# Designing a minibinder against a bacterial DUF86 domain-containing protein

Target, a bacterial DUF86 domain-containing protein: MIRRRLQKLGEHLDILRKTQQYSRSEFVDDPHLYGSAERFLQLSIEAINDVASHVAVDENLGAAERAQDLPHIFESEGLIGGELRDQWADMIGFRNVLVHDYIDIDRTIVHDAIQNRLGEIERLRSVFARYL

Starting minibinder: SVLATIGRLIIRANKVDDLELKDELVNILGLLGHILRSSGSISKKQLAFLRSKKDALAAYRSDSPEGEALRKEAVAFLESVFAEAERQNAASQ

This is the structural model for those sequences.
């Protein structure tokens, strides 16, 4: 379960990295670009949360009733620092808005995530790779 | 700092027993945090979207006294952030 989801996350990140080559204007004007990016960002954050939920159960770290509980659980156990906890928590909120308000969202927000925040997702992937 | 306050408010929101309020707080604060981490500033278009989310939060009412206190605090915090963003956007014109 963990291995397969981390492998899929790597594939999603590869697609998102290829999308980095497009300018802000190219990205926001092309539904194939922003539609793909929105979907793969959502899937990447969900994969992180799904793996984290399994790890929390397997390692008896505490119950996570909702995805937004996970960053605090891992930080309180000393498995991530406060900066990564806050970055992860912000991503969960961003993902929720992306899913529920996708019609109204400013796609420059999505482009900025692809340009600037994939490293944070990669760091979380590395944290969870320890449980393989 | 603004990012630190966002983090503290999200931690408090996760303890609220009103799930609808919890979700709304996490969503707007998380999105604001994302914008600030990504670009360090809030564009006029982003600000309009965030204000619509804040207005919905301001209109919400919770049966939880702790939730109501947090809701009011979050709304006040968001207003202060948005006022500063408006000043910065005007100064850039």
């Amino acid at each position: 379960m963990i291995r397969r989801r981390l492998q899929k996350l790597g594939e999603h990140l590869d697609i998102l990295r290829k999308t980095q080559q497009y300018s802000r204007s190219e990205f926001v004007d092309d539904p194939h670009l922003y539609g793909s990016a929105e979907r793969f960002l959502q899937l990447s954050i969900e994969a992180i949360n799904d793996v984290a939920s399994h790890v929390a159960v397997d390692e008896n770290l505490g119950a996570a009733e909702r995805a937004q509980d996970l960053p605090h659980i891992f930080e309180s156990e000393g498995l991530i620092g406060g900066e990564l906890r806050d970055q992860w928590a912000d991503m969960i909120g961003f993902r929720n808005v992306l899913v529920h308000d996708y019609i109204d969202i400013d796609r420059t927000i999505v482009h900025d995530a692809i340009q600037n925040r994939l490293g944070e997702i990669e760091r979380l992937r590395s944290v969870f790779a320890r449980y393989l | 700092s603004v990012l630190a306050t966002i983090g503290r408010l999200i931690i408090r929101a996760n303890k609220v027993d009103d799930l609808e309020l919890k979700d709304e707080l996490v969503n707007i604060l998380g999105l604001l945090g994302h914008i600030l981490r990504s670009s360090g500033s809030i564009s006029k278009k982003q600000l309009a979207f965030l204000r619509s989310k804040k207005d919905a939060l301001a209109a919400y009412r919770s049966d939880s006294p702790e939730g109501e206190a947090l809701r009011k605090e979050a709304v006040a915090f968001l207003e202060s952030v948005f006022a500063e963003a408006e000043r910065q956007n005007a100064a850039s014109q």

All structures and outcomes here are computed predictions, and none has been tested in the laboratory.

## Helix 2 and the middle of the site

The first candidate changes the binder's Leu19 to Gln and Arg37 to Tyr. Leu19 only grazes target Arg66, while Arg37 forms a salt bridge with target Asp90 and lies against Gln87 and the like-charged Arg117. Predicted binding is greatly reduced, so the starting design remains the reference, the best design so far. No reliable complex emerges. Losing the salt bridge is a plausible cause, although the two replacements cannot be separated.

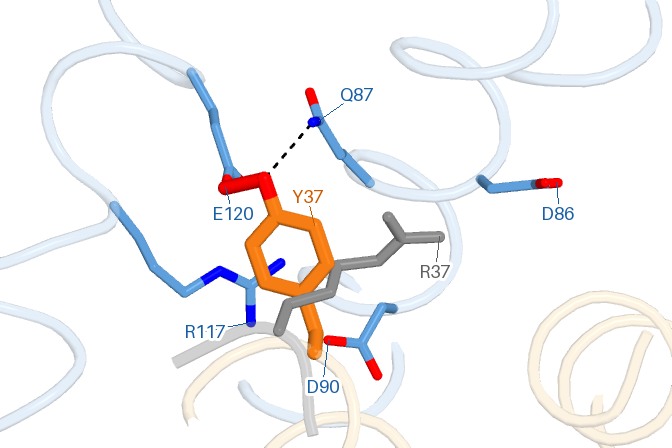
Arg37 to Tyr near target Gln87, Asp90 and Arg117, with the old side chain gray, the new one orange and target residues blue. In every panel, a dashed line is a polar contact in that particular model; a bond that most other predictions lack is treated as absent in the text.

Next come Val26 to Leu and Leu29 to Lys. Val26 rests against target Gln68, and Leu29 has no lasting target contact. The candidate ranks far lower, and its placement on the target is uncertain. The longer leucine may crowd Gln68, or the lysine may disturb the binder's own packing.

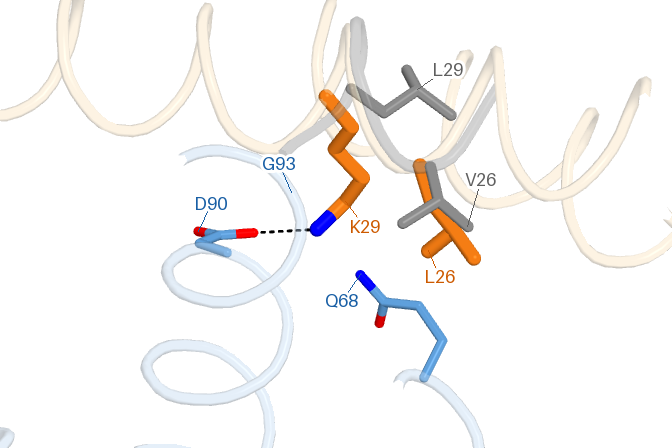
Val26 to Leu and Leu29 to Lys, with target Gln68, Asp90 and Gly93.

Ser38 to Ala alters a binder residue that touches target Asp112 and hydrogen-bonds through its backbone to Asn116. Computed binding goes up, and this candidate becomes the reference. Alanine keeps both interactions and adds contact with target Arg117. The hydroxyl seems dispensable, and a small, helix-favoring side chain probably suits the close approach here.

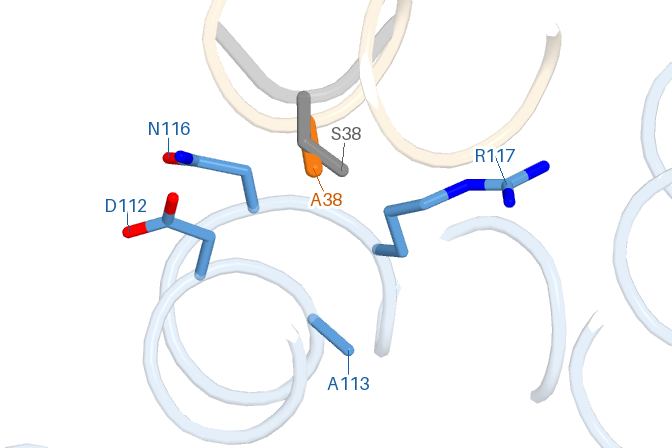
Ser38 to Ala, with target Asp112, Asn116 and Arg117.

Gly30 to Asp is paired with Leu31 to Ile. Gly30 skims target Asp90, Gly93 and Phe94, while Leu31 meets the hydrophobic Val97 and Ile109. The calculation strongly disfavors the pair and finds no convincing bound arrangement. An aspartate may lack room here and be repelled by Asp90, though the differently branched isoleucine could also contribute.

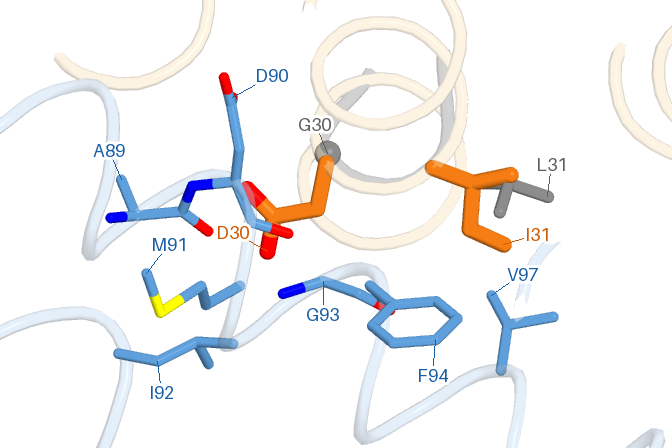
Gly30 to Asp and Leu31 to Ile, overlaid on the earlier design's pose, with target Asp90, Gly93, Phe94 and Val97.

Another candidate combines Leu31 to Phe, at that same hydrophobic patch, with Gln46 to Asn in helix 3, where the glutamine touches target Asp106 and Ile109. It is predicted to bind more tightly, and both replacements enter the reference. Phe31 retains Val97 and Ile109 and also reaches target Phe94 and Ile105. Asn46 gives up Ile109 but hydrogen-bonds to the backbone of Asp106, and binder Ser39 gains a hydrogen bond to target Asp112. Fuller hydrophobic coverage, the new polar contacts or both may account for the gain.

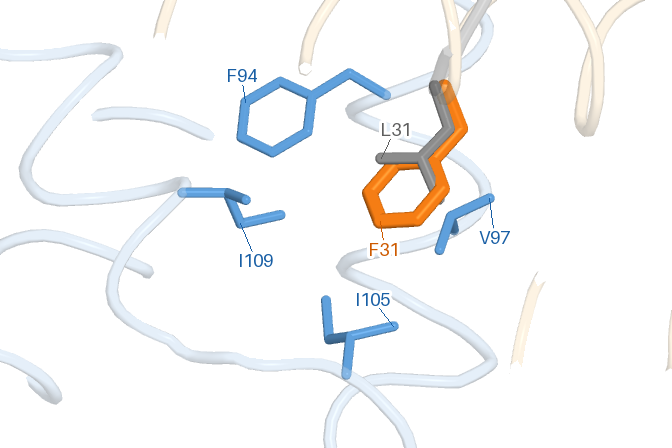
Leu31 to Phe, with target Phe94, Val97, Ile105 and Ile109.

## Helix 1 and the flanks

In helix 1, Ile11 to Arg replaces a side chain lying against target His72 and Arg85. Predicted binding is essentially unchanged, and the reference keeps isoleucine. The arginine forms a salt bridge with target Asp86, but loses His72 and sits near the positive Arg85, so the effects may cancel.

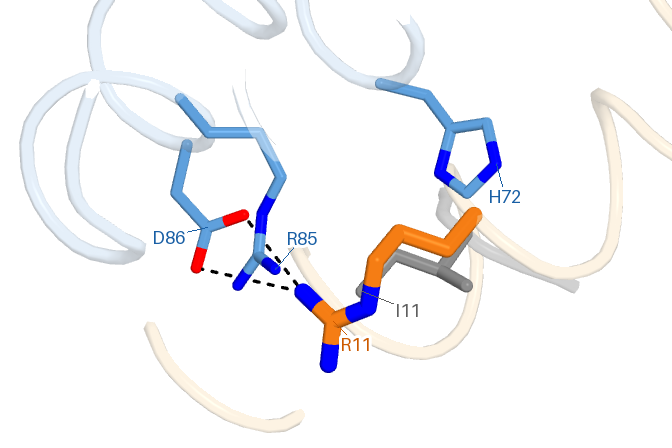
Ile11 to Arg, with target His72, Arg85 and Asp86.

One turn away, Gly7 to Lys adds a side chain where the binder only brushes target Asp86. Computed binding goes down sharply. The lysine touches Asp86 without forming a salt bridge, and binder Lys45 gains a hydrogen bond to the backbone of target Ile105. These contacts do not explain the loss.

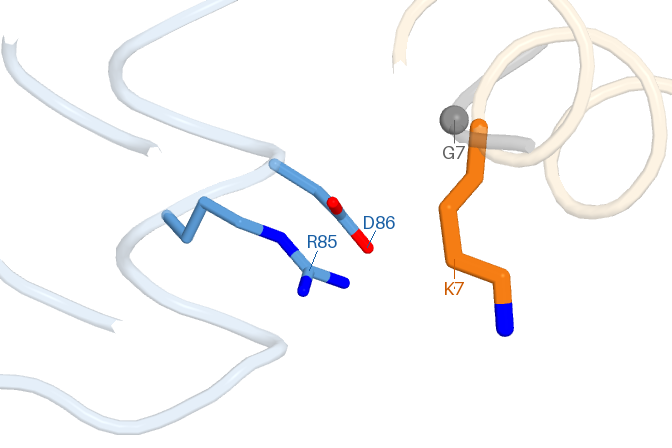
Gly7 to Lys, with target Arg85 and Asp86.

Asn14 to Arg and Phe49 to Trp alter opposite flanks. Asn14 touches target Gln68 and hydrogen-bonds to His72, while Phe49 covers target Val97, Asp101, Asp104 and Ile105. The candidate ranks about level with the reference and is not carried forward. Arg14 trades its hydrogen bond for a salt bridge with target Asp69, and Trp49 reaches no new partners. Lys45 again bonds to Ile105, but binder Lys22 and Asn27 lose packing against target Gln68 and Asn96, respectively. Gains and losses appear to balance.

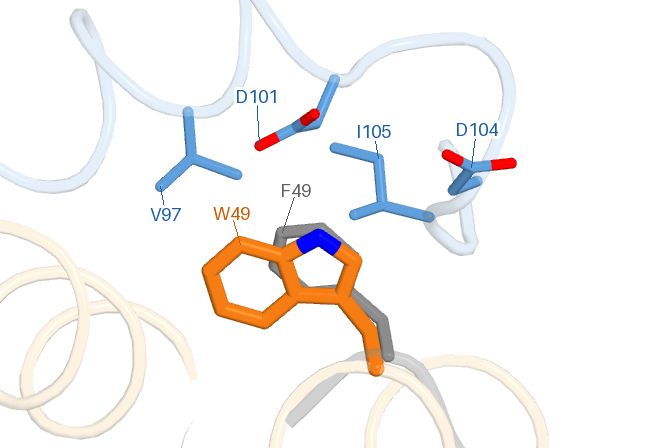
Phe49 to Trp, with target Val97, Asp101, Asp104 and Ile105.

## From helix 2 into helix 3

Ala38 to Gln lengthens the binder residue beside target Asp112, Asn116 and Arg117. The result is predicted to bind far more weakly, with no dependable docking. Since serine and alanine both fit, the likeliest reading is that glutamine is too large for the space.

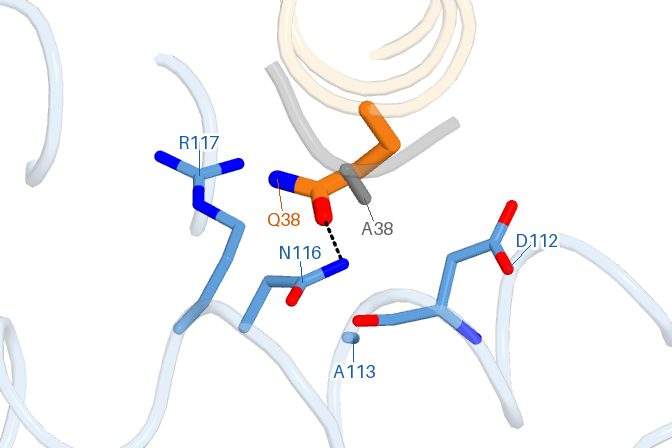
Ala38 to Gln, with target Asp112, Ala113, Asn116 and Arg117.

His34 to Arg comes with Ser43 to Asn. His34 nestles among target Phe94, Ile109 and Ala113, hydrogen-bonding to Arg117 and the Ile109 backbone, while Ser43, in a binder loop, hydrogen-bonds to target Asp106. This candidate ranks much lower and has no well-defined position on the target. Arginine would bring a positive charge into a largely hydrophobic pocket beside Arg117, a likely penalty, although the loop replacement may share responsibility.

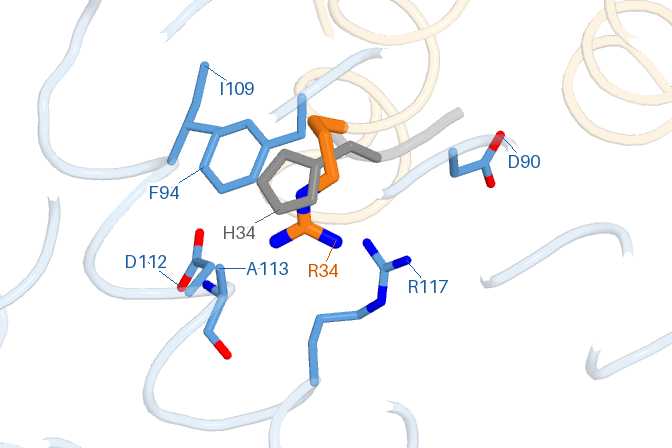
His34 to Arg, with target Phe94, Ile109, Ala113 and Arg117.

The next pair is Ile11 to Ala and Asn46 to Glu. Ile11 contacts target His72 and Arg85, and Asn46 bonds to the backbone of target Asp106. Predicted binding is heavily reduced. Ala11 scarcely reaches His72, while Glu46 touches Ile109 but loses the hydrogen bond and puts a negative charge beside Asp106. Binder Phe31, Ser39 and Lys45 each lose a packing contact too. Repulsion may be loosening this region, with the smaller residue 11 possibly adding to the cost.

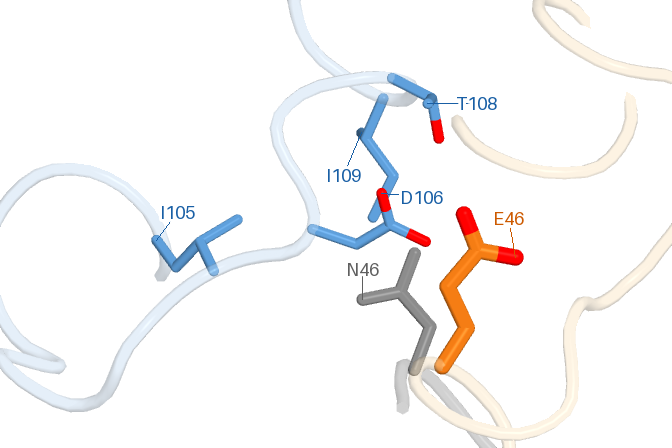
Asn46 to Glu, with target Ile105, Asp106 and Ile109.

## The polar rim

Asp23 to His and Lys53 to Gln both replace charged binder residues. Asp23 forms a salt bridge with target Arg66 and a hydrogen bond with Gln68, while Lys53 pairs with target Asp101. The calculation disfavors the candidate by a wide margin. His23 makes only glancing contact with target Gln68 and Asn96, and Gln53 finds no stable partner. The loss of one or both salt bridges probably explains the drop.

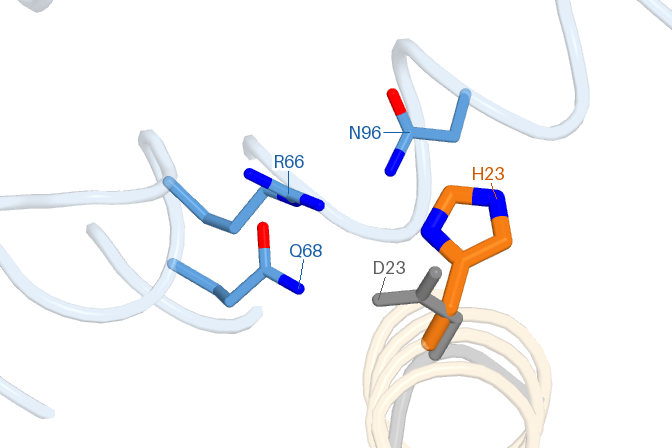
Asp23 to His, with target Arg66, Gln68 and Asn96.

Asp23 to Glu, made alone, lengthens the acid facing target Arg66 and Gln68. Computed binding stays about the same, and the reference retains aspartate. Glutamate keeps the salt bridge but drops the Gln68 hydrogen bond, while binder Lys45 once more bonds to the target's Ile105 backbone. This suggests that charge matters more here than exact length.

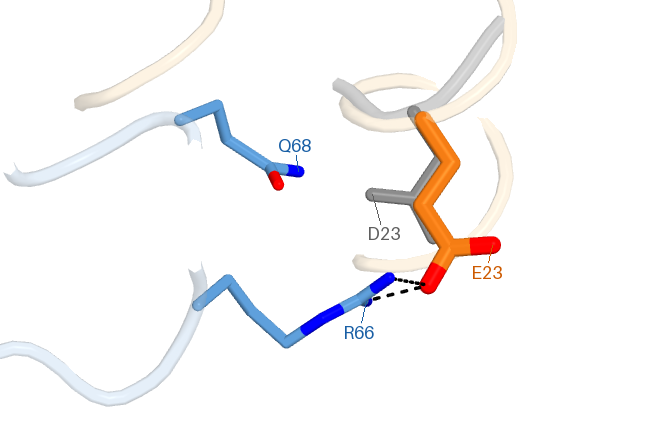
Asp23 to Glu, with target Arg66 and Gln68.

Asn14 to Ser is combined with Gly33 to Val. Asn14 contacts target Gln68 and His72, and Gly33 lightly touches target Asp90. Computed binding falls steeply, leaving no trustworthy model of the complex. Serine may be too short to reach His72, which both asparagine and arginine do, or valine may be too bulky beside Asp90.

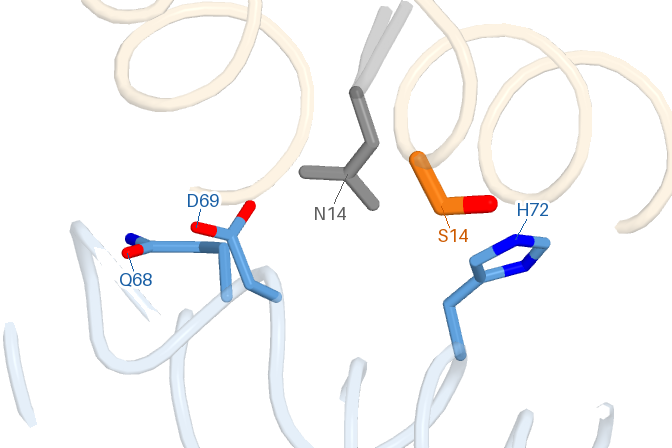
Asn14 to Ser, with target Gln68, Asp69 and His72.

## Along helix 2

His34 to Phe is tried with Asn89 to His. His34 fills the target pocket around Phe94, Ile109 and Ala113 and makes hydrogen bonds there, whereas Asn89, in binder helix 4, has no consistent target contact. Predicted binding is improved, and the candidate becomes the reference. Phe34 forfeits the hydrogen bonds but lies against target Asp90, Met91, Phe94, Ile109, Ala113 and Arg117. Binder Ala38 gains contact with Ile109 and Ala113, while Phe31 loses Ile109 and Ser39 loses its hydrogen bond to Asp112. His89 stays clear of the target, so better nonpolar filling by Phe34 is the likelier cause, though it is not tested alone.

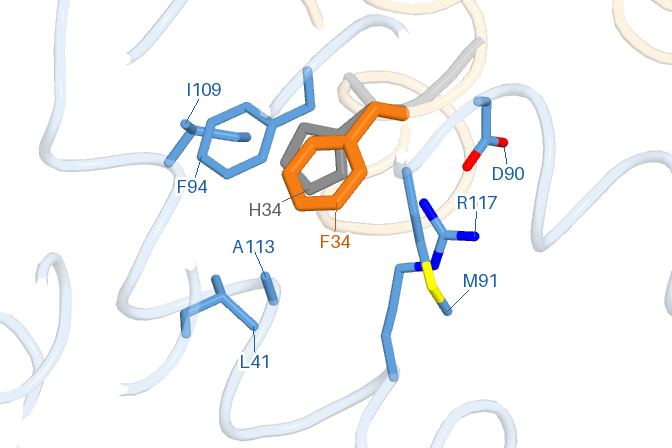
His34 to Phe, with target Asp90, Met91, Phe94, Ile109, Ala113 and Arg117.

Leu19 to Met changes a binder residue just within reach of target Arg66. The ranking shows no real change, so leucine stays. Methionine makes fuller contact with Arg66, but packing at this edge apparently adds little.

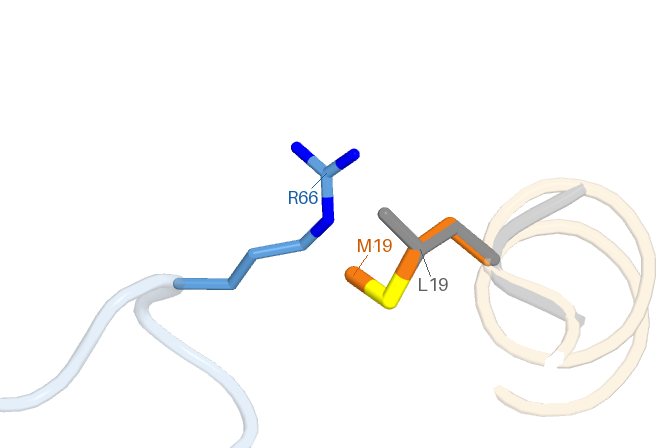
Leu19 to Met, with target Arg66.

## What the target wants

The best design carries Leu31 to Phe, His34 to Phe, Ser38 to Ala, Gln46 to Asn and Asn89 to His. It has a confidently modelled interface and ranks far higher than the start.

Final minibinder: SVLATIGRLIIRANKVDDLELKDELVNILGFLGFILRASGSISKKNLAFLRSKKDALAAYRSDSPEGEALRKEAVAFLESVFAEAERQHAASQ

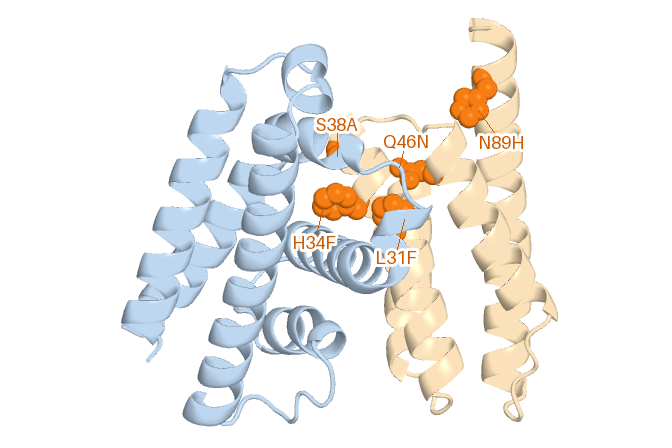
The final complex, with the target pale blue, the binder pale orange and side chains that differ from the start as orange spheres.

The predictions favor a hydrophobic center carried by binder helix 2. Phenylalanines at 31 and 34 together cover target Met91, Phe94, Val97, Ile105, Ile109 and Ala113, although each arrived alongside another replacement. Position 38 is best kept small, with alanine preferred. In helix 3, an aromatic ring at 49 covers target Val97 and Ile105, and the neutral Asn46 bonds to the Asp106 backbone.

Around this center, the favored designs keep complementary charges: an acid at binder position 23 for target Arg66, Arg37 for target Asp90, and Lys53 for target Asp101. Extra salt bridges from positions 11 and 14 bring no net predicted gain, nor does methionine at 19.

The clearest things to avoid are lysine at binder position 7 and glutamine at 38, each strongly disfavored alone. Paired replacements also argue, less decisively, against enlarging Gly30 or Gly33, removing the rim's salt bridges, or placing like charges together, as with arginine at 34 near target Arg117 or glutamate at 46 near target Asp106.